# Nanobody mutants against RecX

The target is the regulatory protein RecX from a Saprospiraceae bacterium.

Target sequence: MNKIYSSKEITLQKLQHYCAYQDRSQKQVEKKLYELKCGREIAGEITLELIKSGYLNEERFARSFVRGKFRINHWGKKKIIHELEVHGITGKLVQIALQEISDEEYENEAFKQIISLAQNSKEIDFAAKQKIFRSLYQKGFESELINSLMDQYFIKKW

Starting nanobody, numbered sequentially along the chain: QVQLVESGGGLVQAGGSLRLSCAASGRTSGIRAYGWFRQAPGKERESVAAISGAPAVTHYADSVKGRFTISRDNSKNTVYLQMNSLKPEDTAVYYCAALEGLKKLSEGSFEYWGQGTQVTVSS

Predicted starting complex, target first:
């Protein structure tokens, strides 16, 4: 006998492929199910099955997101947290995901960006320092961190 | 806590060279900077060189620029001061110091100090 797939099984297979392509948040899965015109009850069943089978794991998504945005895009934590919230990830899960970045790695990345921006300037005056600060701030680094690292880098006399 | 032990001091003729070493031990993971300071007889202690961060950034007093080089070997938790073209004015006790955390890079921010090593440069 040839196997016949139900509408739910066909939709589940589509979502399995969607999740296998890259890690997805639950919000992304729910949006995809809505786009496929899946009813609320069946969408809930499919989402639960994806979680049970490990296709959908919000902690894995959040950790991978943090690693990528920090290591590849060189974002600070404020920007990473904001973008996780756009994906519906908040609270304790954000804090767990941020553990992918050690304090040392984070400080070193911000310091590296300060060095790079300072080396591109011919004259280091107050305006040049403000421009460096704004650049890191826009990348999502915390103002206290930026100020502390700039105070370690820019000294008048040693 | 962090312990610092200097070595490599001694007597040298003007124009000569010495390399100072500073071995760090204890809980060094929070150290963001190391510095060399010196104090000549009858004078206030002054900064000589500092190395901070990763990637490393170095700073030098104007009086030693081009003659002294600070470096570190993280695998050995050791900081070095290569002193070339030594002058009688470089005669002093040289101190290694360490700075923990994100403090301003000034003498007052260095929390851990070695006991010092004597460098004497004769004419």

The structures here are computed, not measured, so every effect on binding is a prediction.

## CDR2 and CDR3 along the target's helices and tail

Is predicted binding better after mutating the binder's alanine 54 to valine and leucine 105 to methionine, or not? Better, yes, and this mutant becomes the running best. In CDR2, Ala54 only grazes the target's Asn108 and Phe111, whereas the larger valine rests against Asn108. In CDR3, Met105 keeps leucine's contacts with the target's Ile155 and Trp158, and its longer, flexible chain also reaches Gln152. Both mutations add packing, so either could explain the gain.

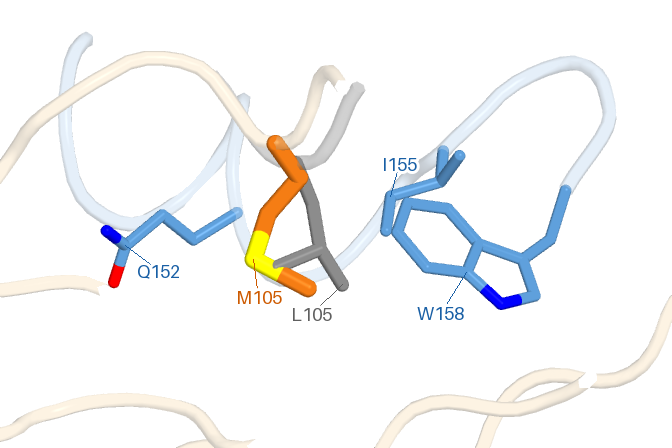
Leucine 105 to methionine beside the target's Gln152, Ile155 and Trp158, with the old side chain gray, the new one orange and target residues blue. Here and below, any dashes link polar atoms that lie close in one sampled model; only those that persist from model to model count as bonds in the text.

What's the verdict on glycine 53 to asparagine with histidine 59 to tyrosine, both in CDR2? Unfavourable, with far weaker predicted binding. In the running best, Gly53 skims the target's Phe111, and His59 lies against its Ile155 and Trp158. The mutant cannot be placed reliably, so there are no new contacts to compare, and this pair alone cannot tell us which mutation is responsible.

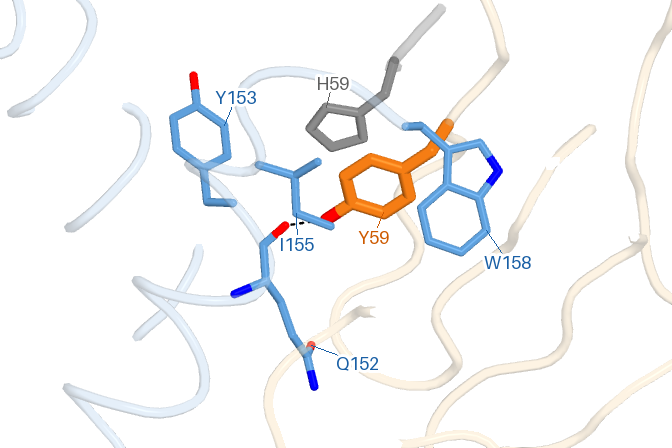
Histidine 59 to tyrosine, with the target's Gln152, Tyr153, Ile155 and Trp158.

Do valine 57 to isoleucine and glycine 101 to asparagine make this binder stickier to the target? No, it is predicted to be much less sticky, and its position becomes uncertain. Val57 in CDR2 sits against a hydrophobic patch formed by the target's Phe111, Ile115 and Tyr153. Gly101 in CDR3 hydrogen-bonds through its backbone to the target's Gln152. Isoleucine might overfill the patch, or asparagine might disturb a backbone shape that suits glycine.

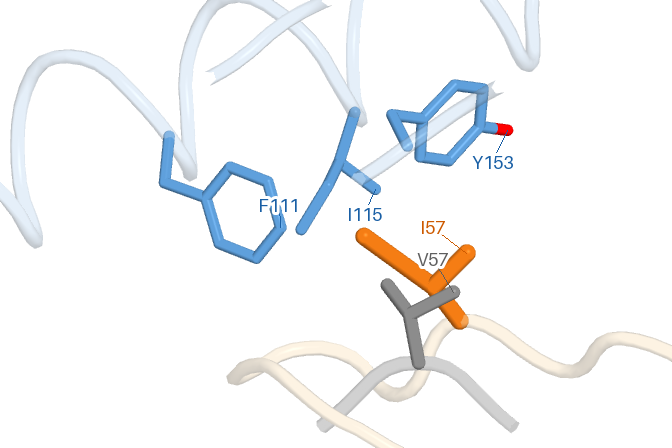
Valine 57 to isoleucine, with the target's Phe111, Ile115 and Tyr153.

Is binding better after valine 54 to threonine and leucine 99 to phenylalanine, or not? Not. It's predicted to be far worse, with no dependable binding geometry. Threonine keeps the shape of the valine that meets the target's Asn108, but swaps a methyl for a hydroxyl. Leu99 in CDR3 hardly reaches the target's Gln152, so any harm from a bulky ring there may arise within the nanobody. The two effects cannot be separated.

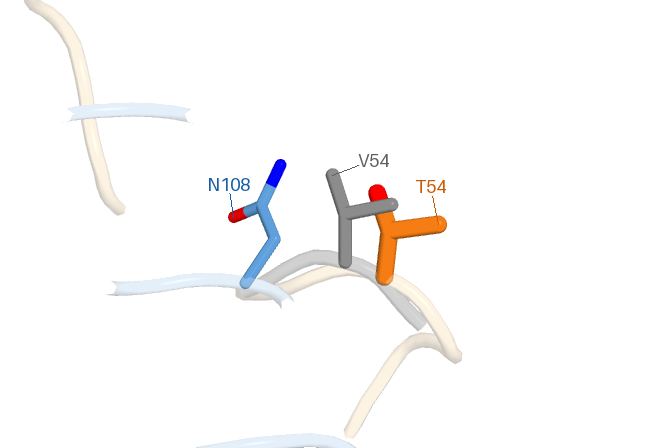
Valine 54 to threonine near the target's Asn108, with the mutant laid onto the earlier design's pose.

## The helical face around Glu107 and Ile115

What's the verdict on leucine 102 to arginine? Unfavourable: predicted binding falls sharply. Leu102 in CDR3 nestles against the target's Glu107, Ser148 and Leu149. A positive charge near a glutamate looks attractive, but a long, charged side chain must also be positioned to pair with it. In this background the model finds no convincing arrangement, and the old contacts do not say why.

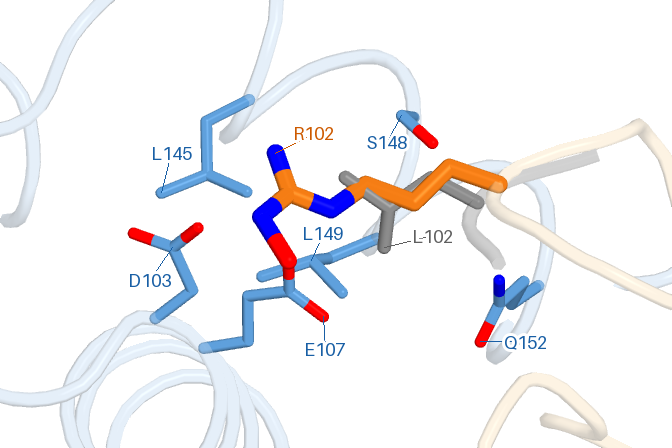
Leucine 102 to arginine, with target residues including Glu107, Leu145, Ser148 and Leu149.

Does proline 55 to leucine make this binder stickier? No, far less sticky in the prediction, which no longer settles on a trustworthy complex. Pro55 in CDR2 leans on the target's Lys112 and Ile115. Leucine is also nonpolar, but it projects farther and lacks the ring that restrains the backbone. Proline probably supplies loop shape as well as contact.

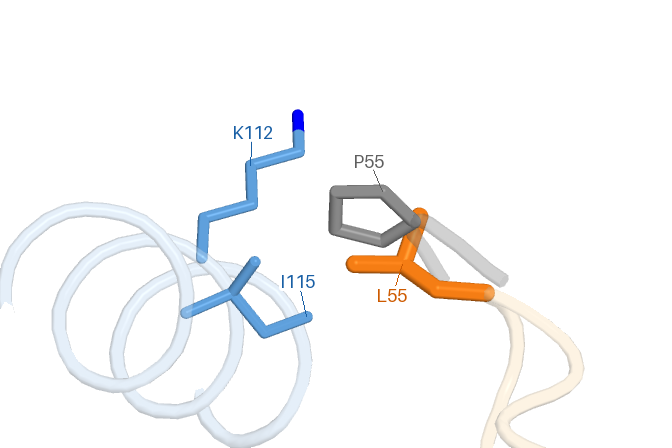
Proline 55 to leucine, with the target's Lys112 and Ile115.

Is binding better after leucine 102 to phenylalanine, or not? Not. The computed result is far worse, and the binder's placement is unreliable. Phenylalanine preserves the hydrophobic character that leucine presents to the target's Glu107, Ser148 and Leu149, so that character alone is not enough. A broad, rigid ring may fit this site poorly.

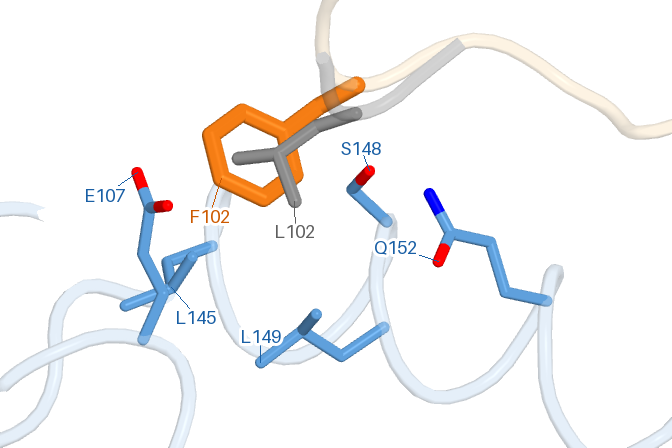
Leucine 102 to phenylalanine, with the target's Glu107, Leu145, Ser148, Leu149 and Gln152.

## Around the target's Phe111 and Gln152

What's the verdict on glycine 53 to serine? Unfavourable, with weaker predicted binding. Glycine brushes the target's Phe111, while serine makes no lasting contact with the target. The binder's neighbouring Ser52 and Pro55 now press on Phe111, yet the mutant still loses. The contacts do not explain that well, but the loop may prefer glycine's backbone freedom, which would also fit the earlier mutant carrying Asn53.

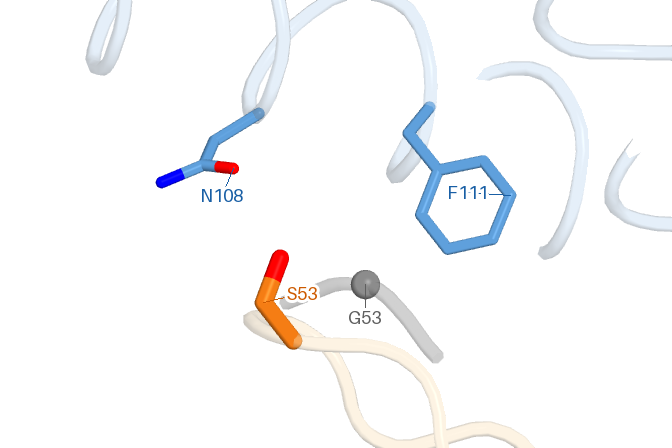
Glycine 53 to serine, with the target's Asn108 and Phe111.

Does serine 52 to leucine make this binder stickier? Yes, it is predicted to be stickier, and it becomes the running best. The small, polar Ser52 in CDR2 scarcely reaches the target's Phe111 and Gln152, whereas leucine fits against both. Covering an aromatic ring with a nonpolar side chain is the likely benefit. It apparently outweighs the loss of a salt bridge between the binder's Arg32, in CDR1, and the target's Glu107.

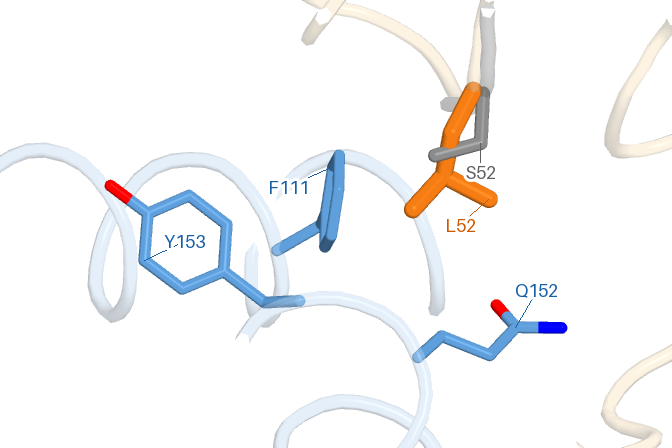
Serine 52 to leucine, with the target's Phe111, Gln152 and Tyr153.

Is binding better after valine 54 to serine and glycine 101 to alanine, or not? Not. It's predicted to be far worse, with no well-defined complex. Serine offers the target's Asn108 less nonpolar surface than valine does. Alanine adds only a methyl, but restricts the backbone that hydrogen-bonds to the target's Gln152. Both positions have now appeared in other losing pairs, though neither has been changed alone.

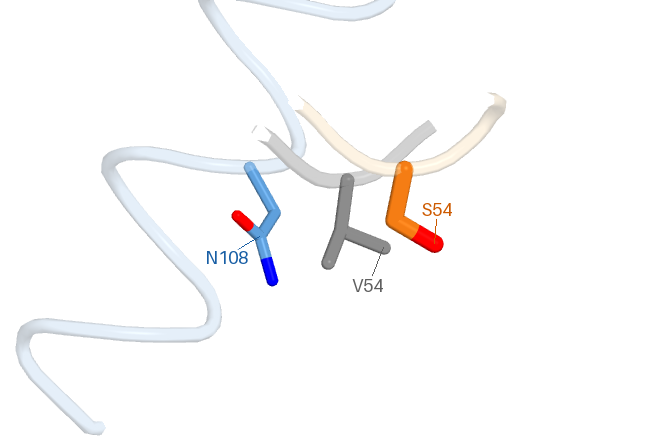
Valine 54 to serine, with the target's Asn108.

## From the target's Trp158 to its acidic patch

What's the verdict on serine 106 to tyrosine? Neutral. Predicted binding is about unchanged, so the running best keeps its serine. Ser106 in CDR3 makes only glancing contact with the target's Trp158, and tyrosine does no more despite its size. Elsewhere, the binder's Leu102 slips away from the target's Glu107. An aromatic ring near a tryptophan seems to offer little unless the two actually meet.

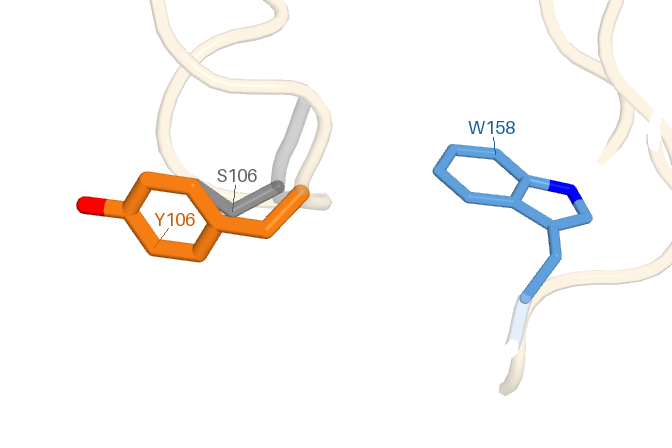
Serine 106 to tyrosine, with the target's Trp158.

Do histidine 59 to tyrosine and leucine 102 to arginine make this binder stickier? Yes, stickier by prediction, and both mutations enter the running best. Tyr59 retains histidine's contacts with the target's Ile155 and Trp158 and adds a hydrogen bond to the backbone of its Tyr153. Arg102 lies along the target's Glu107, Leu145, Ser148 and Leu149, forms salt bridges with Glu107 and Glu144, and hydrogen-bonds to Ser148. Its long stem can stand in for leucine while its charged tip reaches the acids. The binder's Arg32 also regains its salt bridge to Glu107.

Both mutations appeared earlier in losing mutants. Tyr59 was then paired with Asn53, which now looks the likelier culprit. Arg102 lost on its own, but without Leu52 or Tyr59, so it may need one or both to hold the binder in a suitable position.

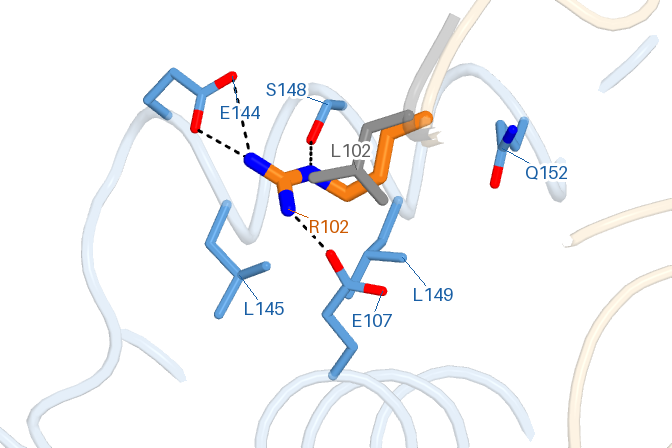
Leucine 102 to arginine, with the target's Glu107, Glu144, Leu145, Ser148, Leu149 and Gln152.

Is binding better after glycine 53 to valine and glycine 101 to glutamine, or not? Not. Predicted binding is far worse, and the model cannot seat the binder with confidence. Both glycines give way to bulky side chains, one beside the target's Phe111 and the other where the backbone bonds to its Gln152. Crowding or backbone strain is plausible at either site, though only position 53 has been tested alone.

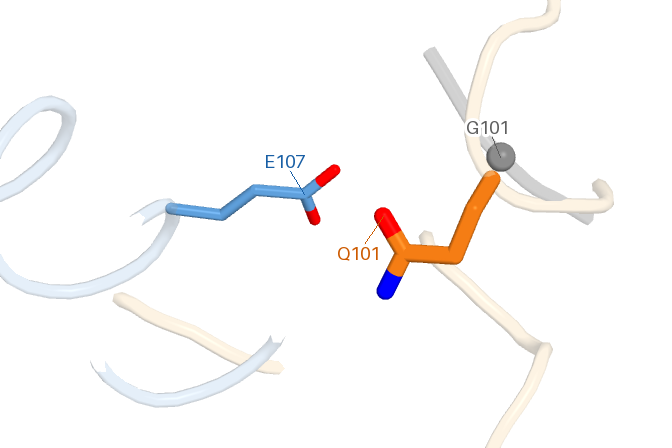
Glycine 101 to glutamine near the target's Glu107, with the mutant laid onto the earlier design's pose.

What's the verdict on leucine 99 to threonine with arginine 102 to tyrosine? Unfavourable, with far weaker predicted binding and an uncertain orientation. Tyrosine cannot reproduce arginine's salt bridges to the target's Glu107 and Glu144, and it brings a ring to a site where phenylalanine fared badly. That makes it the natural suspect. Still, replacing Leu99, which only skirts the target's Gln152, could unsettle CDR3 too.

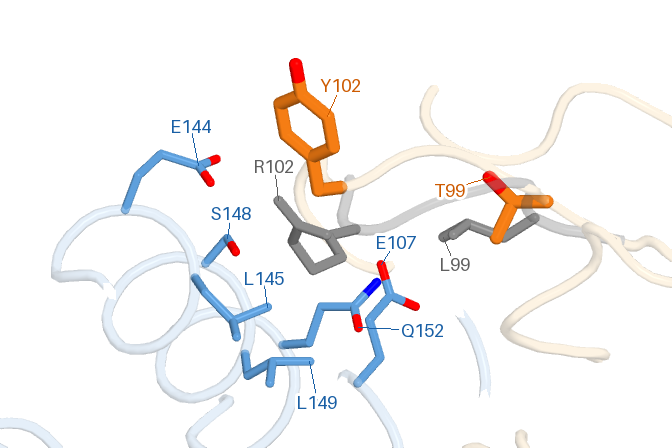
Arginine 102 to tyrosine and leucine 99 to threonine, laid onto the earlier design's pose, with target residues including Glu107, Glu144 and Ser148.

Do valine 54 to glycine and tyrosine 59 to histidine make this binder stickier? No, it is expected to be far less sticky. Gly54 gives up valine's contact with the target's Asn108. His59 still meets the target's Ile155 and Trp158, but hydrogen-bonds to the backbone of Gln152 instead of Tyr153. Farther off, the binder's Arg32 loses its hydrogen bond to Gln152, and Arg102 loses its bonds to Glu144 and Ser148. This fits the idea that CDR2 helps position Arg102, without showing which mutation matters more.

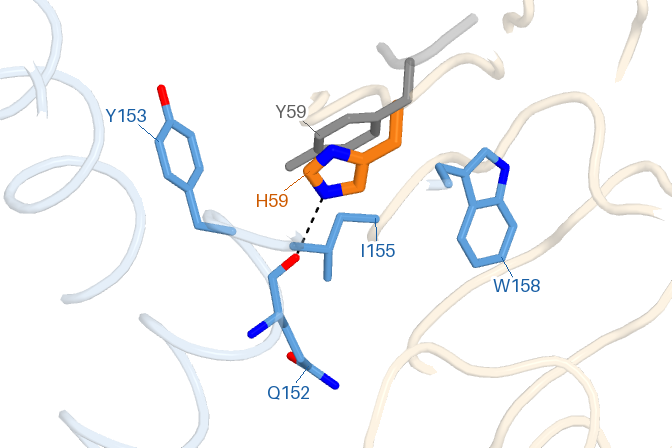
Tyrosine 59 to histidine, with the target's Gln152, Tyr153, Ile155 and Trp158.

## The whole interface

The best design overall carries Leu52, Val54, Tyr59, Arg102 and Met105. It is predicted to bind far better than the starting nanobody, with a confidently modelled interface.

Final sequence: QVQLVESGGGLVQAGGSLRLSCAASGRTSGIRAYGWFRQAPGKERESVAAILGVPAVTYYADSVKGRFTISRDNSKNTVYLQMNSLKPEDTAVYYCAALEGRKKMSEGSFEYWGQGTQVTVSS

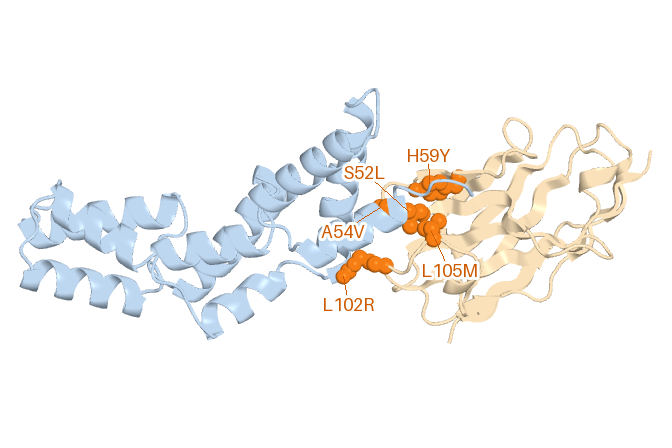
The whole final complex, with the target pale blue, the binder pale orange and side chains that differ from the start as orange spheres.

The predictions favor a binder that encloses the target's terminal Trp158 with aromatic and nonpolar side chains. Here those are Phe37, Ala50, Tyr59, Met105 and Phe110, backed by hydrogen bonds from Ser47 and the Ala49 backbone.

On the target's helices, they favor aliphatic side chains in CDR2: Leu52 and Val57 against Phe111, Val54 against Asn108, and Pro55 against Lys112 and Ile115. The target's Gln152 takes hydrogen bonds from the binder's Arg32 and the backbones of Gly101 and Lys103. The target's acidic Glu107 and Glu144 suit arginine at binder position 102, though that advantage appears only alongside Leu52 and Tyr59.

The predictions argue against replacing the binder's Gly53 or Pro55, or putting an aromatic ring at 102, and tyrosine at 106 gains nothing. Keeping Val54, Val57, Leu99 and Gly101 is also prudent, although the evidence there comes only from paired mutations.